# Side-chain replacements in a minibinder for an FHA domain-containing protein

The target is an FHA domain-containing protein from a Deltaproteobacteria bacterium.

Target sequence: MRFRLRNFTDKNLYPLTGLLKQIGRGMDCDIVIADPAVSRLHARLEKSGEGWVIVDLESRNGTKVNGESVREKILNPGDVIQIGGTSLKFEIDDQAEDPGESTRAGQNQAETPGVFSRLFPRKNKK

Starting binder: SEFRAFRRFLKRFLREVEREYDEVERSGAVSRAELREVQRFYRELNRFYRRSPEKDYEQYLEELRNSPLGREFVAQFEEELAAERAAAQ

The predicted pose of the binder on its target:
């Protein structure tokens, strides 16, 4: 299941992929919010299981979820995140395809090991 | 210093995991349980990188040895540290 943030003000959509997304006014964030009340590095989203956790990065104005100030919170679909004067809805991303898009990696498995191969050096399923 | 070398290695490791995560998840190259292990490990490492002072380094290194992923991470760091020391002599 895939998720995204929706900005209530400008209708921007931010699909959530990978392990981590930084949110802030700074242009080096993954999710850039043009709001002077948002800190340069305001909060981050961390992948947890199939979902996401929001973590406030000691922002000047704090982070709220559904009206309650949080330092860290597991997000549920429909949760509204408030940072500065900006509200973002955490929702299911119906436009995202399943991550079942397969590569031919199994056909070329003799390539240089990646970090995951070093972390799990034997897959004894076979 | 060793701590500085540790932070450099840690940053590179985090970047490697970030780079590979989506393809590994998509391809099914590891199990969902293994993906969750990496998610937790990545989050813990990232928290240390952001927040932890040098004084916590030795204790953290020992804590890492308490898990399979932590032991592998430390082994790779120690190998790199040894290589760096040999090159500096």
């Amino acid at each position: 299941m895939r998720f995204r943030l929706r900005n209530f003000t400008d209708k921007n959509l931010y699909p959530l992929t990978g392990l981590l997304k930084q949110i802030g006014r700074g242009m080096d964030c993954d999710i850039v919010i043009a709001d002077p009340a948002v800190s340069r590095l305001h909060a981050r989203l961390e992948k947890s299981g199939e979902g996401w956790v929001i973590v406030d990065l000691e922002s000047r104005n704090g982070t709220k979820v559904n009206g309650e100030s949080v330092r860290e919170k597991i997000l549920n679909p429909g949760d509204v995140i408030q940072i500065g004067g900006t509200s973002l809805k955490f929702e299911i991303d119906d436009q995202a395809e399943d991550p079942g898009e397969s590569t031919r990696a199994g056909q070329n498995q003799a390539e240089t090991p990646g970090v995951f191969s070093r972390l799990f050096p034997r897959k004894n399923k076979k | 210093s060793e701590f500085r070398a540790f932070r450099r290695f840690l940053k590179r490791f985090l970047r490697e995991v970030e780079r590979e995560y989506d393809e590994v998840e998509r391809s099914g190259a590891v199990s969902r349980a293994e993906l969750r292990e990496v998610q937790r490990f990545y989050r813990e490492l990232n928290r240390f990188y952001r927040r932890s002072p040098e004084k916590d380094y030795e204790q953290y290194l020992e804590e890492l040895r308490n898990s399979p992923l932590g032991r592998e991470f430390v082994a790779q760091f120690e190998e790199e540290l040894a290589a760096e020391r040999a090159a500096a002599q």

All structures and binding changes described here are predicted, not measured.

## The rim and the target's helix around Phe116

The first mutant changes glutamate 25 to aspartate and arginine 26 to histidine in helix 1 of the starting binder, our template. Glu25 forms a salt bridge with the target's Lys47 but lies near its like-charged Glu50; Arg26 touches the target's Pro99, near its Arg2. Predicted recognition of the target is poorer. Asp25 holds no steady contact and His26 only grazes the surface, so the shorter side chains may lack reach.

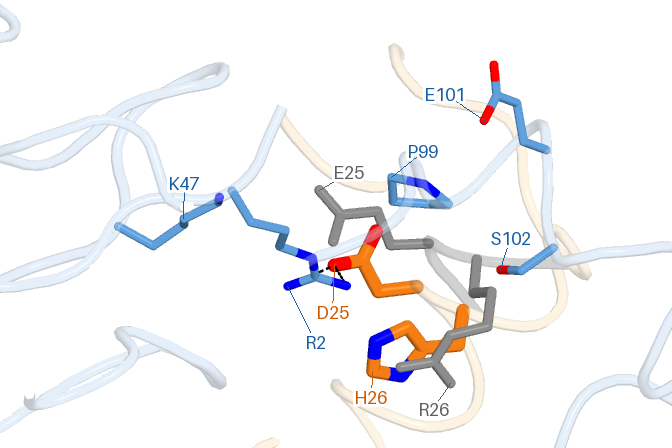
Glutamate 25 to aspartate and arginine 26 to histidine near the target's Arg2, Lys47 and Pro99, with old side chains gray, new ones orange and target residues blue. Each close-up shows one of several predicted models, with close polar atoms joined by dashes; the description keeps to bonds found in a majority of the models.

Next come phenylalanine 13 to leucine and, in helix 4, glutamate 72 to arginine. Phe13 rests on the target's Val115 and Leu119, and Glu72 on its Arg118 and Leu119. With both replacements, affinity is expected to fall. Arg72 hydrogen-bonds to the target's Leu119 backbone and reaches Pro121, but Leu13 retains only Val115, and that lost hydrophobic cover is a plausible cost.

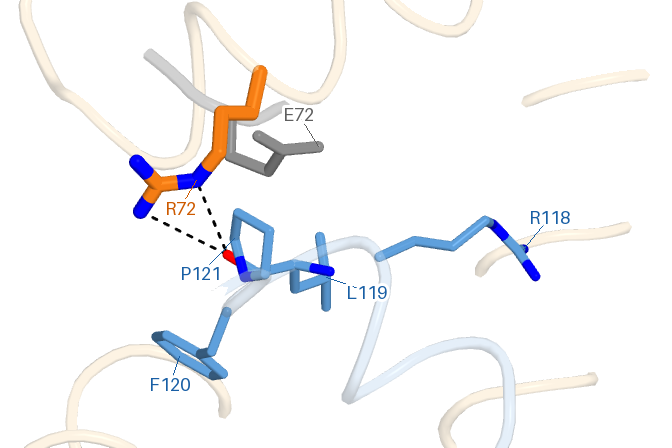
Glutamate 72 to arginine beside the target's Arg118, Leu119 and Pro121.

In helix 2, valine 38 to tryptophan joins arginine 43 to isoleucine and arginine 50 to lysine. Val38 sits against the target's Phe116 and Phe120, Arg43 pairs with its Glu46, and Arg50 has no steady partner. This mutant is predicted to bind far less strongly than the template. No reliable complex emerges; crowding by tryptophan and the lost salt bridge are both candidate causes.

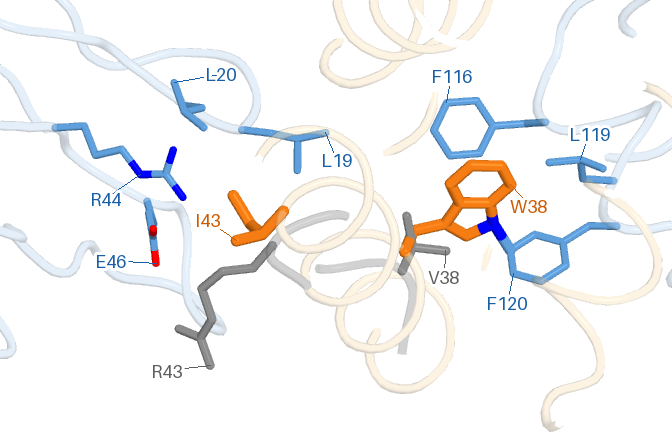
Valine 38 to tryptophan and arginine 43 to isoleucine, with the target's Glu46, Phe116 and Phe120.

Glutamate 20 to arginine is paired with glutamate 37 to aspartate. Glu20 lies along the target's Gly114 to Phe116, hydrogen-bonding to the backbone, while Glu37 just brushes its Phe120. Modelling suggests far poorer binding, and the binder's placement becomes uncertain. Exposed backbone NH groups at the start of a helix favor an acidic partner, which may be why arginine is unsuitable here.

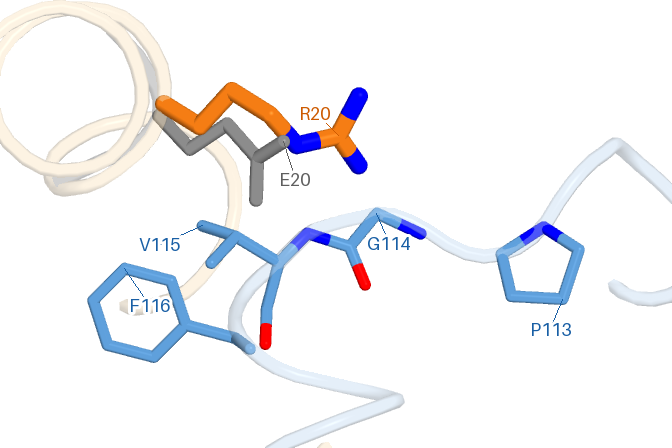
Glutamate 20 to arginine, laid onto the template's pose beside the target's Pro113 to Phe116.

Glutamate 72 to arginine returns, now with arginine 50 to glutamine. As before, Glu72 touches the target's Arg118 and Leu119, and Arg50 is unengaged. Predicted binding goes up, and this mutant becomes the template. Arg72 lies against the target's Leu119 and Pro121, Gln50 stays free, and helix 1 gains contacts with the target's Thr17, Leu19 and Pro113. Either replacement could be responsible, but the result casts suspicion on Leu13 in the earlier pairing.

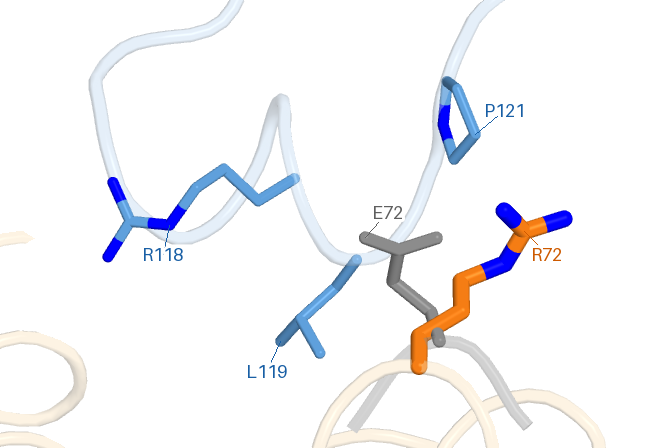
Glutamate 72 to arginine with the target's Arg118, Leu119 and Pro121.

## Helix 1 and its neighboring loop

The next mutant combines glutamate 20 to tyrosine, aspartate 22 to glutamine and valine 30 to aspartate. Glu20 hydrogen-bonds to the target's Val115 backbone and Asp22 to its Gly18 backbone, while Val30, in a loop, touches its Phe116. The modelled hold on the target is much looser, with no dependable pose. Removing two backbone-binding acids and putting a charge beside a phenyl ring could each do harm.

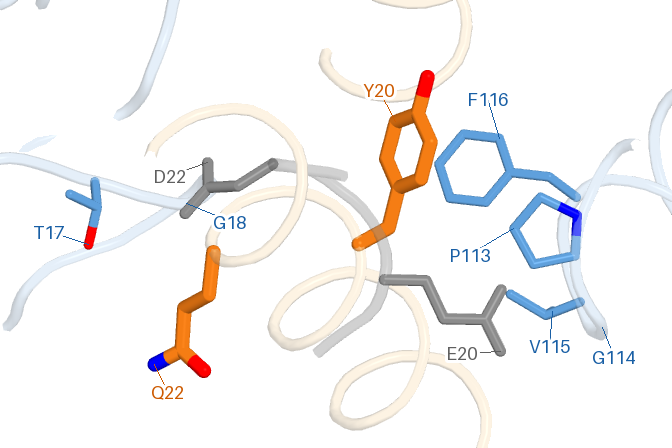
Glutamate 20 to tyrosine and aspartate 22 to glutamine, laid onto the template's pose near the target's Gly18, Val115 and Phe116.

Alanine 29 to leucine and lysine 55 to proline, both in loops, accompany arginine 72 to glutamate. Ala29 touches the target's Thr112 and makes a backbone hydrogen bond to its Arg122; Lys55 has no steady contact; Arg72 meets its Leu119 and Pro121. Predicted recognition is essentially intact, and the template stays. Leu29 spreads over the target's Ala110 to Thr112, Pro55 remains free, and Glu72 returns to Arg118 and Leu119. Arginine 72 thus seems dispensable, unless the other replacements compensate.

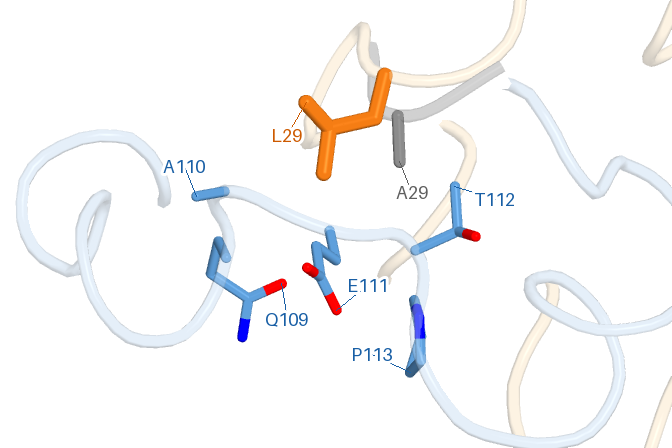
Alanine 29 to leucine beside the target's Gln109 to Pro113.

Glutamate 20 to tryptophan comes with asparagine 46 to valine. Glu20 runs along the target's Pro113 to Phe116, and Asn46, in helix 2, touches its Leu20. Should the binder carry both, its computed affinity drops sharply. Again no trustworthy complex forms. Every bulky, nonacidic residue tried at binder position 20 has fared this way, although always alongside other replacements.

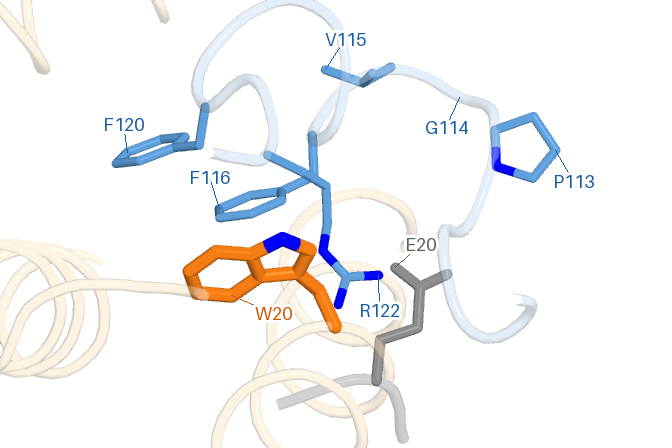
Glutamate 20 to tryptophan with the target's Pro113 to Phe116, Phe120 and Arg122.

Now glutamate 18 to leucine, tyrosine 21 to valine and valine 38 to methionine are combined. Glu18 and Tyr21 cover the target's Gly18 and Leu19, with Glu18 bonding to the Leu19 backbone; Val38 meets its Phe116 and Phe120. The mutant is predicted to bind much more weakly than the template, without settling into a credible pose. Leucine's side chain cannot hydrogen-bond, valine covers less than tyrosine, and methionine may be too long, but these effects cannot be separated.

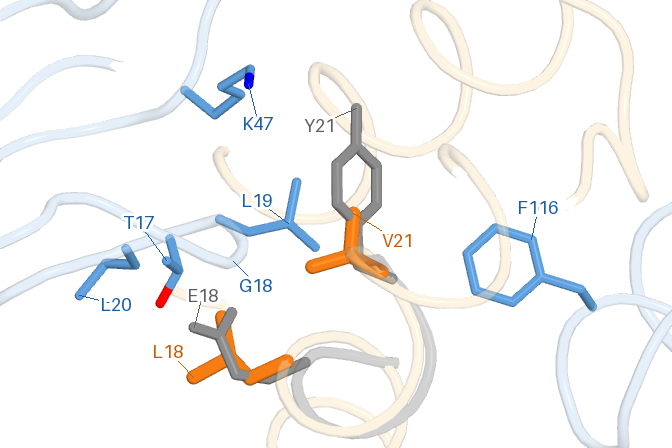
Glutamate 18 to leucine and tyrosine 21 to valine, laid onto the template's pose near the target's Gly18 and Leu19.

Glutamate 18 to asparagine alters the same partner of the target's Leu19 backbone, this time with lysine 55 to proline at a position lacking steady contact. The calculation suggests better binding, and this mutant becomes the template. Asn18 hydrogen-bonds to the backbone of both Leu19 and Leu20 on the target, and the binder's Asp22 gains a salt bridge to the target's Arg2. An amide can both donate and accept hydrogen bonds, a likely advantage here, though Pro55, still out of contact, might help by stiffening its loop.

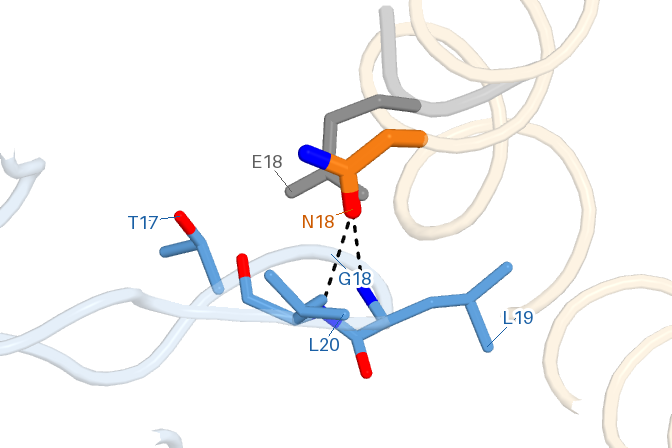
Glutamate 18 to asparagine beside the target's Thr17 to Leu20.

## The target's Lys47 and Arg118 patches

Glutamate 16 to isoleucine, glutamine 39 to tyrosine and glutamine 76 to aspartate follow. Glu16 makes a salt bridge and Gln76 a hydrogen bond with the target's Arg118. Gln39, in helix 2, fits against its Leu19, Lys47 and Ser48 and bonds to the Gly49 backbone. Predicted binding goes down steeply. With no convincing complex to inspect, we can only suspect lost polar bonds or an ill-fitting ring.

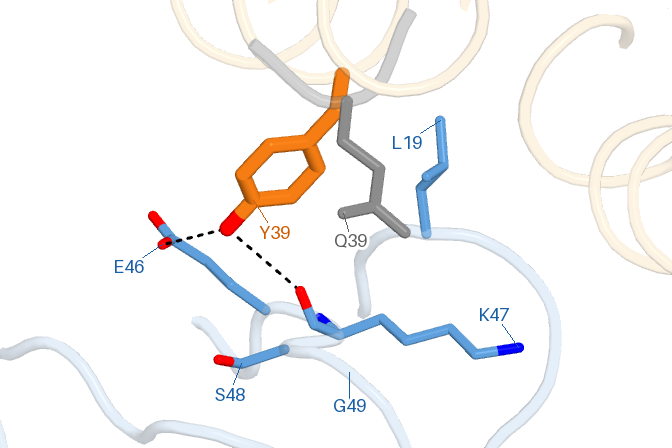
Glutamine 39 to tyrosine near the target's Leu19 and Glu46 to Gly49.

Glutamine 39 to histidine revisits that site beside the target's Gly49, together with arginine 47 to histidine; the binder's Arg47 lies near the like-charged target Arg44. The pair leaves the predicted hold far looser. His39 still touches the target's Leu19 and Lys47 but loses Ser48 and the Gly49 bond, while His47 has no steady partner. Losing that bond may outweigh any relief from repulsion.

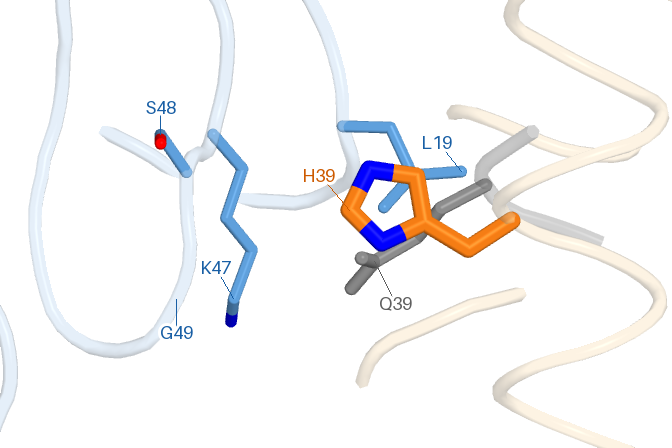
Glutamine 39 to histidine with the target's Leu19, Lys47, Ser48 and Gly49.

Glutamine 39 to glycine removes the side chain altogether, alongside valine 17 to leucine; Val17 touches the target's Val115 and Phe116. Modelled recognition is much poorer. Leu17 additionally reaches the target's Leu19, but Gly39 scarcely meets the surface, and salt bridges to the target's Arg2 and Arg118 disappear. The Gln39 mutants together suggest that its reach and amide matter, though none isolates it.

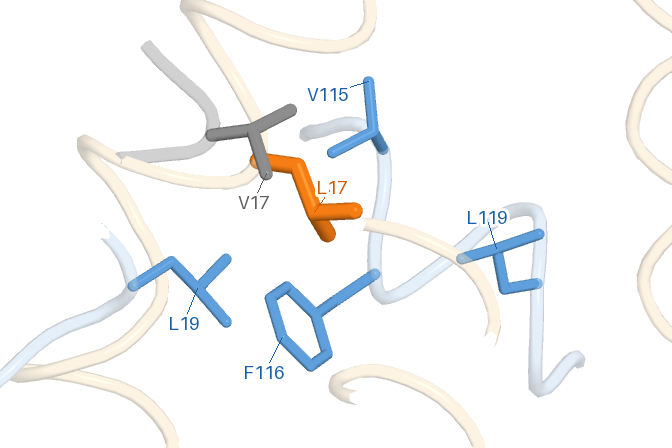
Valine 17 to leucine among the target's Leu19, Val115, Phe116 and Leu119.

Next are glutamine 50 to tryptophan and arginine 72 to tyrosine. Gln50 skims the target's Gln22 and Arg44, while Arg72 touches its Leu119 and Pro121 and bonds to the Leu119 backbone. With these replacements, affinity is expected to fall. Trp50 only brushes the target's Gln22. Tyr72 rests on its Arg118 and Leu119 without the backbone bond, and the binder's Gln76 loses Arg118, perhaps displaced by the ring.

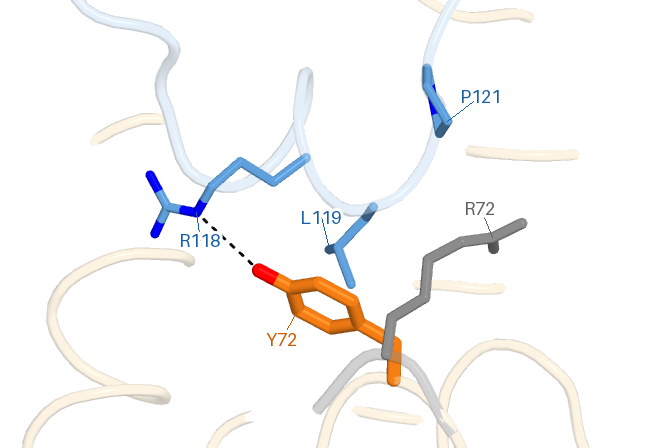
Arginine 72 to tyrosine beside the target's Arg118, Leu119 and Pro121.

Arginine 72 to phenylalanine alters that position again, with valine 24 to histidine and tyrosine 42 to glycine. Val24 touches the target's Pro113 and Phe116, and Tyr42 covers its Leu19 and Leu20. This mutant is computed to bind far less strongly than the template. Phe72 behaves much like Tyr72, and His24 keeps only the target's Phe116. Gly42 leaves the two leucines largely uncovered and may weaken its own helix, plausibly explaining the larger drop.

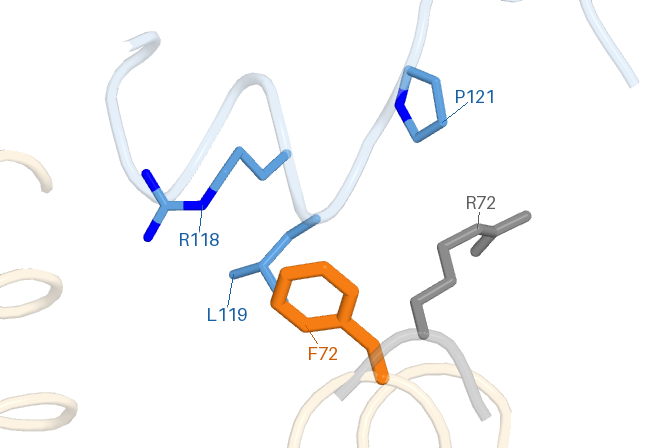
Arginine 72 to phenylalanine with the target's Arg118, Leu119 and Pro121.

## Around the target's Phe116 and Glu46

Valine 17 to alanine, glutamate 20 to aspartate and glutamine 76 to isoleucine come together. Val17 and Glu20 both touch the target's Val115 and Phe116, with Glu20 bonding to the backbone; Gln76 hydrogen-bonds to its Arg118. The prediction is better binding, making this the template. Ala17 and Asp20 keep only the target's Phe116, while Ile76 lies against its Arg118 and Leu119. Arg118 trades its salt bridge with the binder's Glu16 for bridges with Glu79 and Glu80. Smaller side chains in helix 1 and a hydrophobic one in helix 4 may let the target's helix settle more favorably.

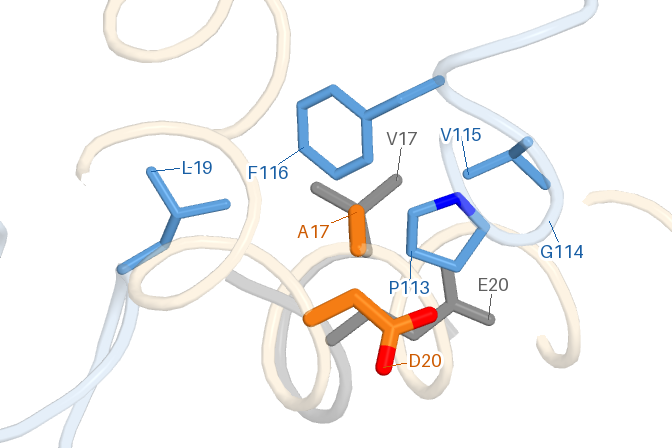
Valine 17 to alanine and glutamate 20 to aspartate near the target's Val115 and Phe116.

Aspartate 20 to glutamate and isoleucine 76 to glutamine reverse two of those replacements, at the contacts with the target's Phe116 and with its Arg118 and Leu119, respectively. Predicted binding goes down. Both restored residues hydrogen-bond to the target's backbone, yet Gln76 misses Leu119, and the binder's Ala17 contact and Glu79 salt bridge vanish. With Ala17 present, then, at least one of Asp20 and Ile76 appears to help, and extra hydrogen bonds guarantee nothing.

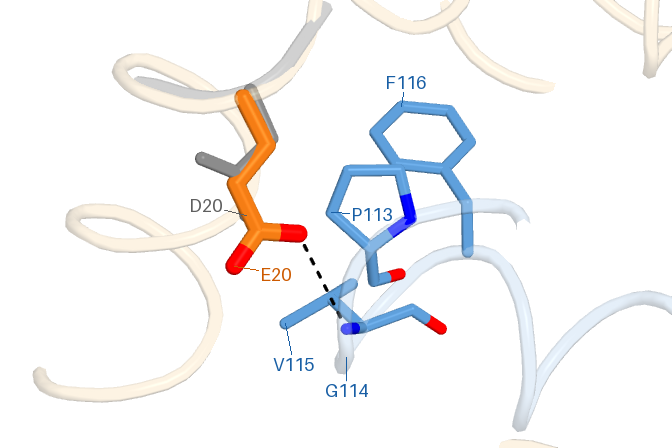
Aspartate 20 to glutamate beside the target's Pro113 to Phe116.

Tyrosine 21 to tryptophan is paired with glutamate 80 to glutamine. Tyr21 spans the target's Gly18, Leu19 and Phe116, and Glu80 pairs with its Arg118. The modelled hold is looser than the template's. Trp21 keeps the same partners, but neutral Gln80 gives up the salt bridge, and the binder's Val24 loses the target's Phe116. The missing charge or shifts around the larger ring could be responsible.

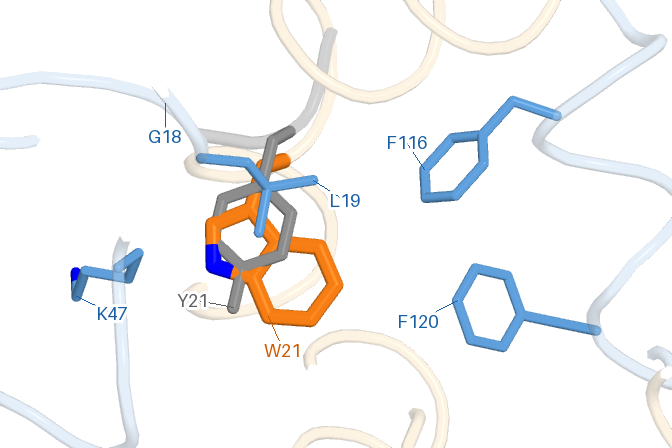
Tyrosine 21 to tryptophan with the target's Gly18, Leu19 and Phe116.

Glutamate 34 to alanine accompanies arginine 43 to aspartate. Glu34 touches the target's Phe120 and pairs with its Lys123; Arg43 lies against its Glu46 and bonds to the Lys47 backbone. Predicted recognition is poorer. Ala34 keeps Phe120 but loses the salt bridge, while Asp43 loses the backbone bond and brings negative charge beside the target's Glu46. Both changes probably worsen the charge match.

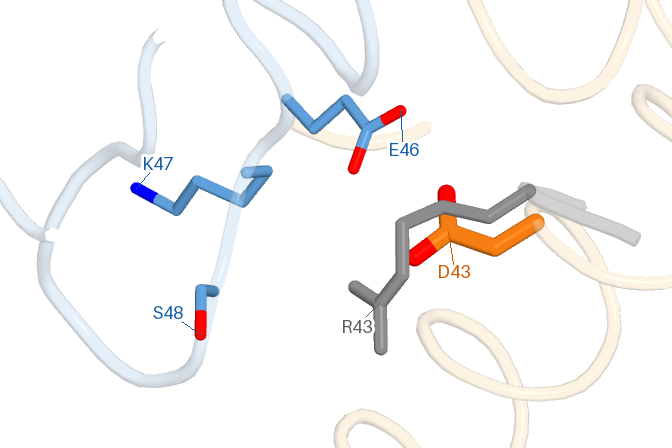
Arginine 43 to aspartate beside the target's Glu46, Lys47 and Ser48.

## The whole interface

The best design is the template carrying Ala17, Asn18, Asp20, Gln50, Pro55, Arg72 and Ile76. It is predicted to bind far better than the starting binder, with a confidently modelled interface.

Final binder: SEFRAFRRFLKRFLREANRDYDEVERSGAVSRAELREVQRFYRELNRFYQRSPEPDYEQYLEELRNSPLGRRFVAIFEEELAAERAAAQ

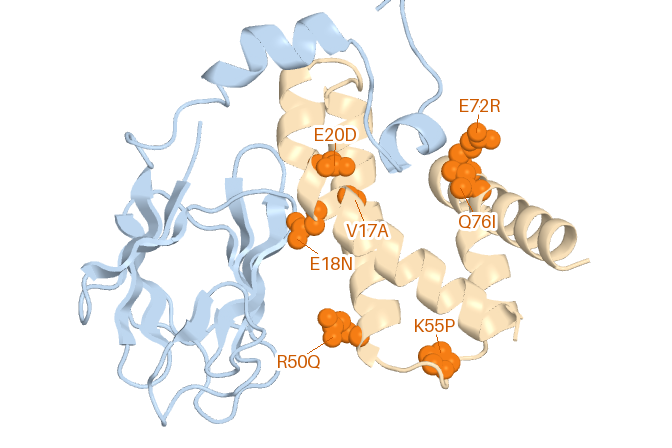
The final complex, with the target pale blue, the binder pale orange and side chains that differ from the start as orange spheres.

Since replacements always came in groups, preferences at single positions remain inferences. The predictions favor hydrophobic cover for the target's Val115, Phe116, Leu119 and Phe120, supplied by the binder's Phe13, Ala17, Val24, Val30, Val38, Leu69 and Ile76. They also favor keeping the binder's Tyr21 and Tyr42 over the target's Leu19.

For the target's exposed backbone, they favor amides: binder Asn18 at Leu19 and Leu20, and binder Gln39 at Gly49. Binder position 20 suits an acid, with aspartate preferred alongside Ala17 and Ile76. Around the rim, the binder's Asp22, Glu34, Glu79 and Glu80 complement the target's Arg2, Lys123 and Arg118, and its Arg43 suits the target's Glu46.

On the binder, the predictions argue against bulky nonacidic residues at 20, larger side chains at 38, rings at 39 or 72, glycine at 39 or 42, and an acid at 43.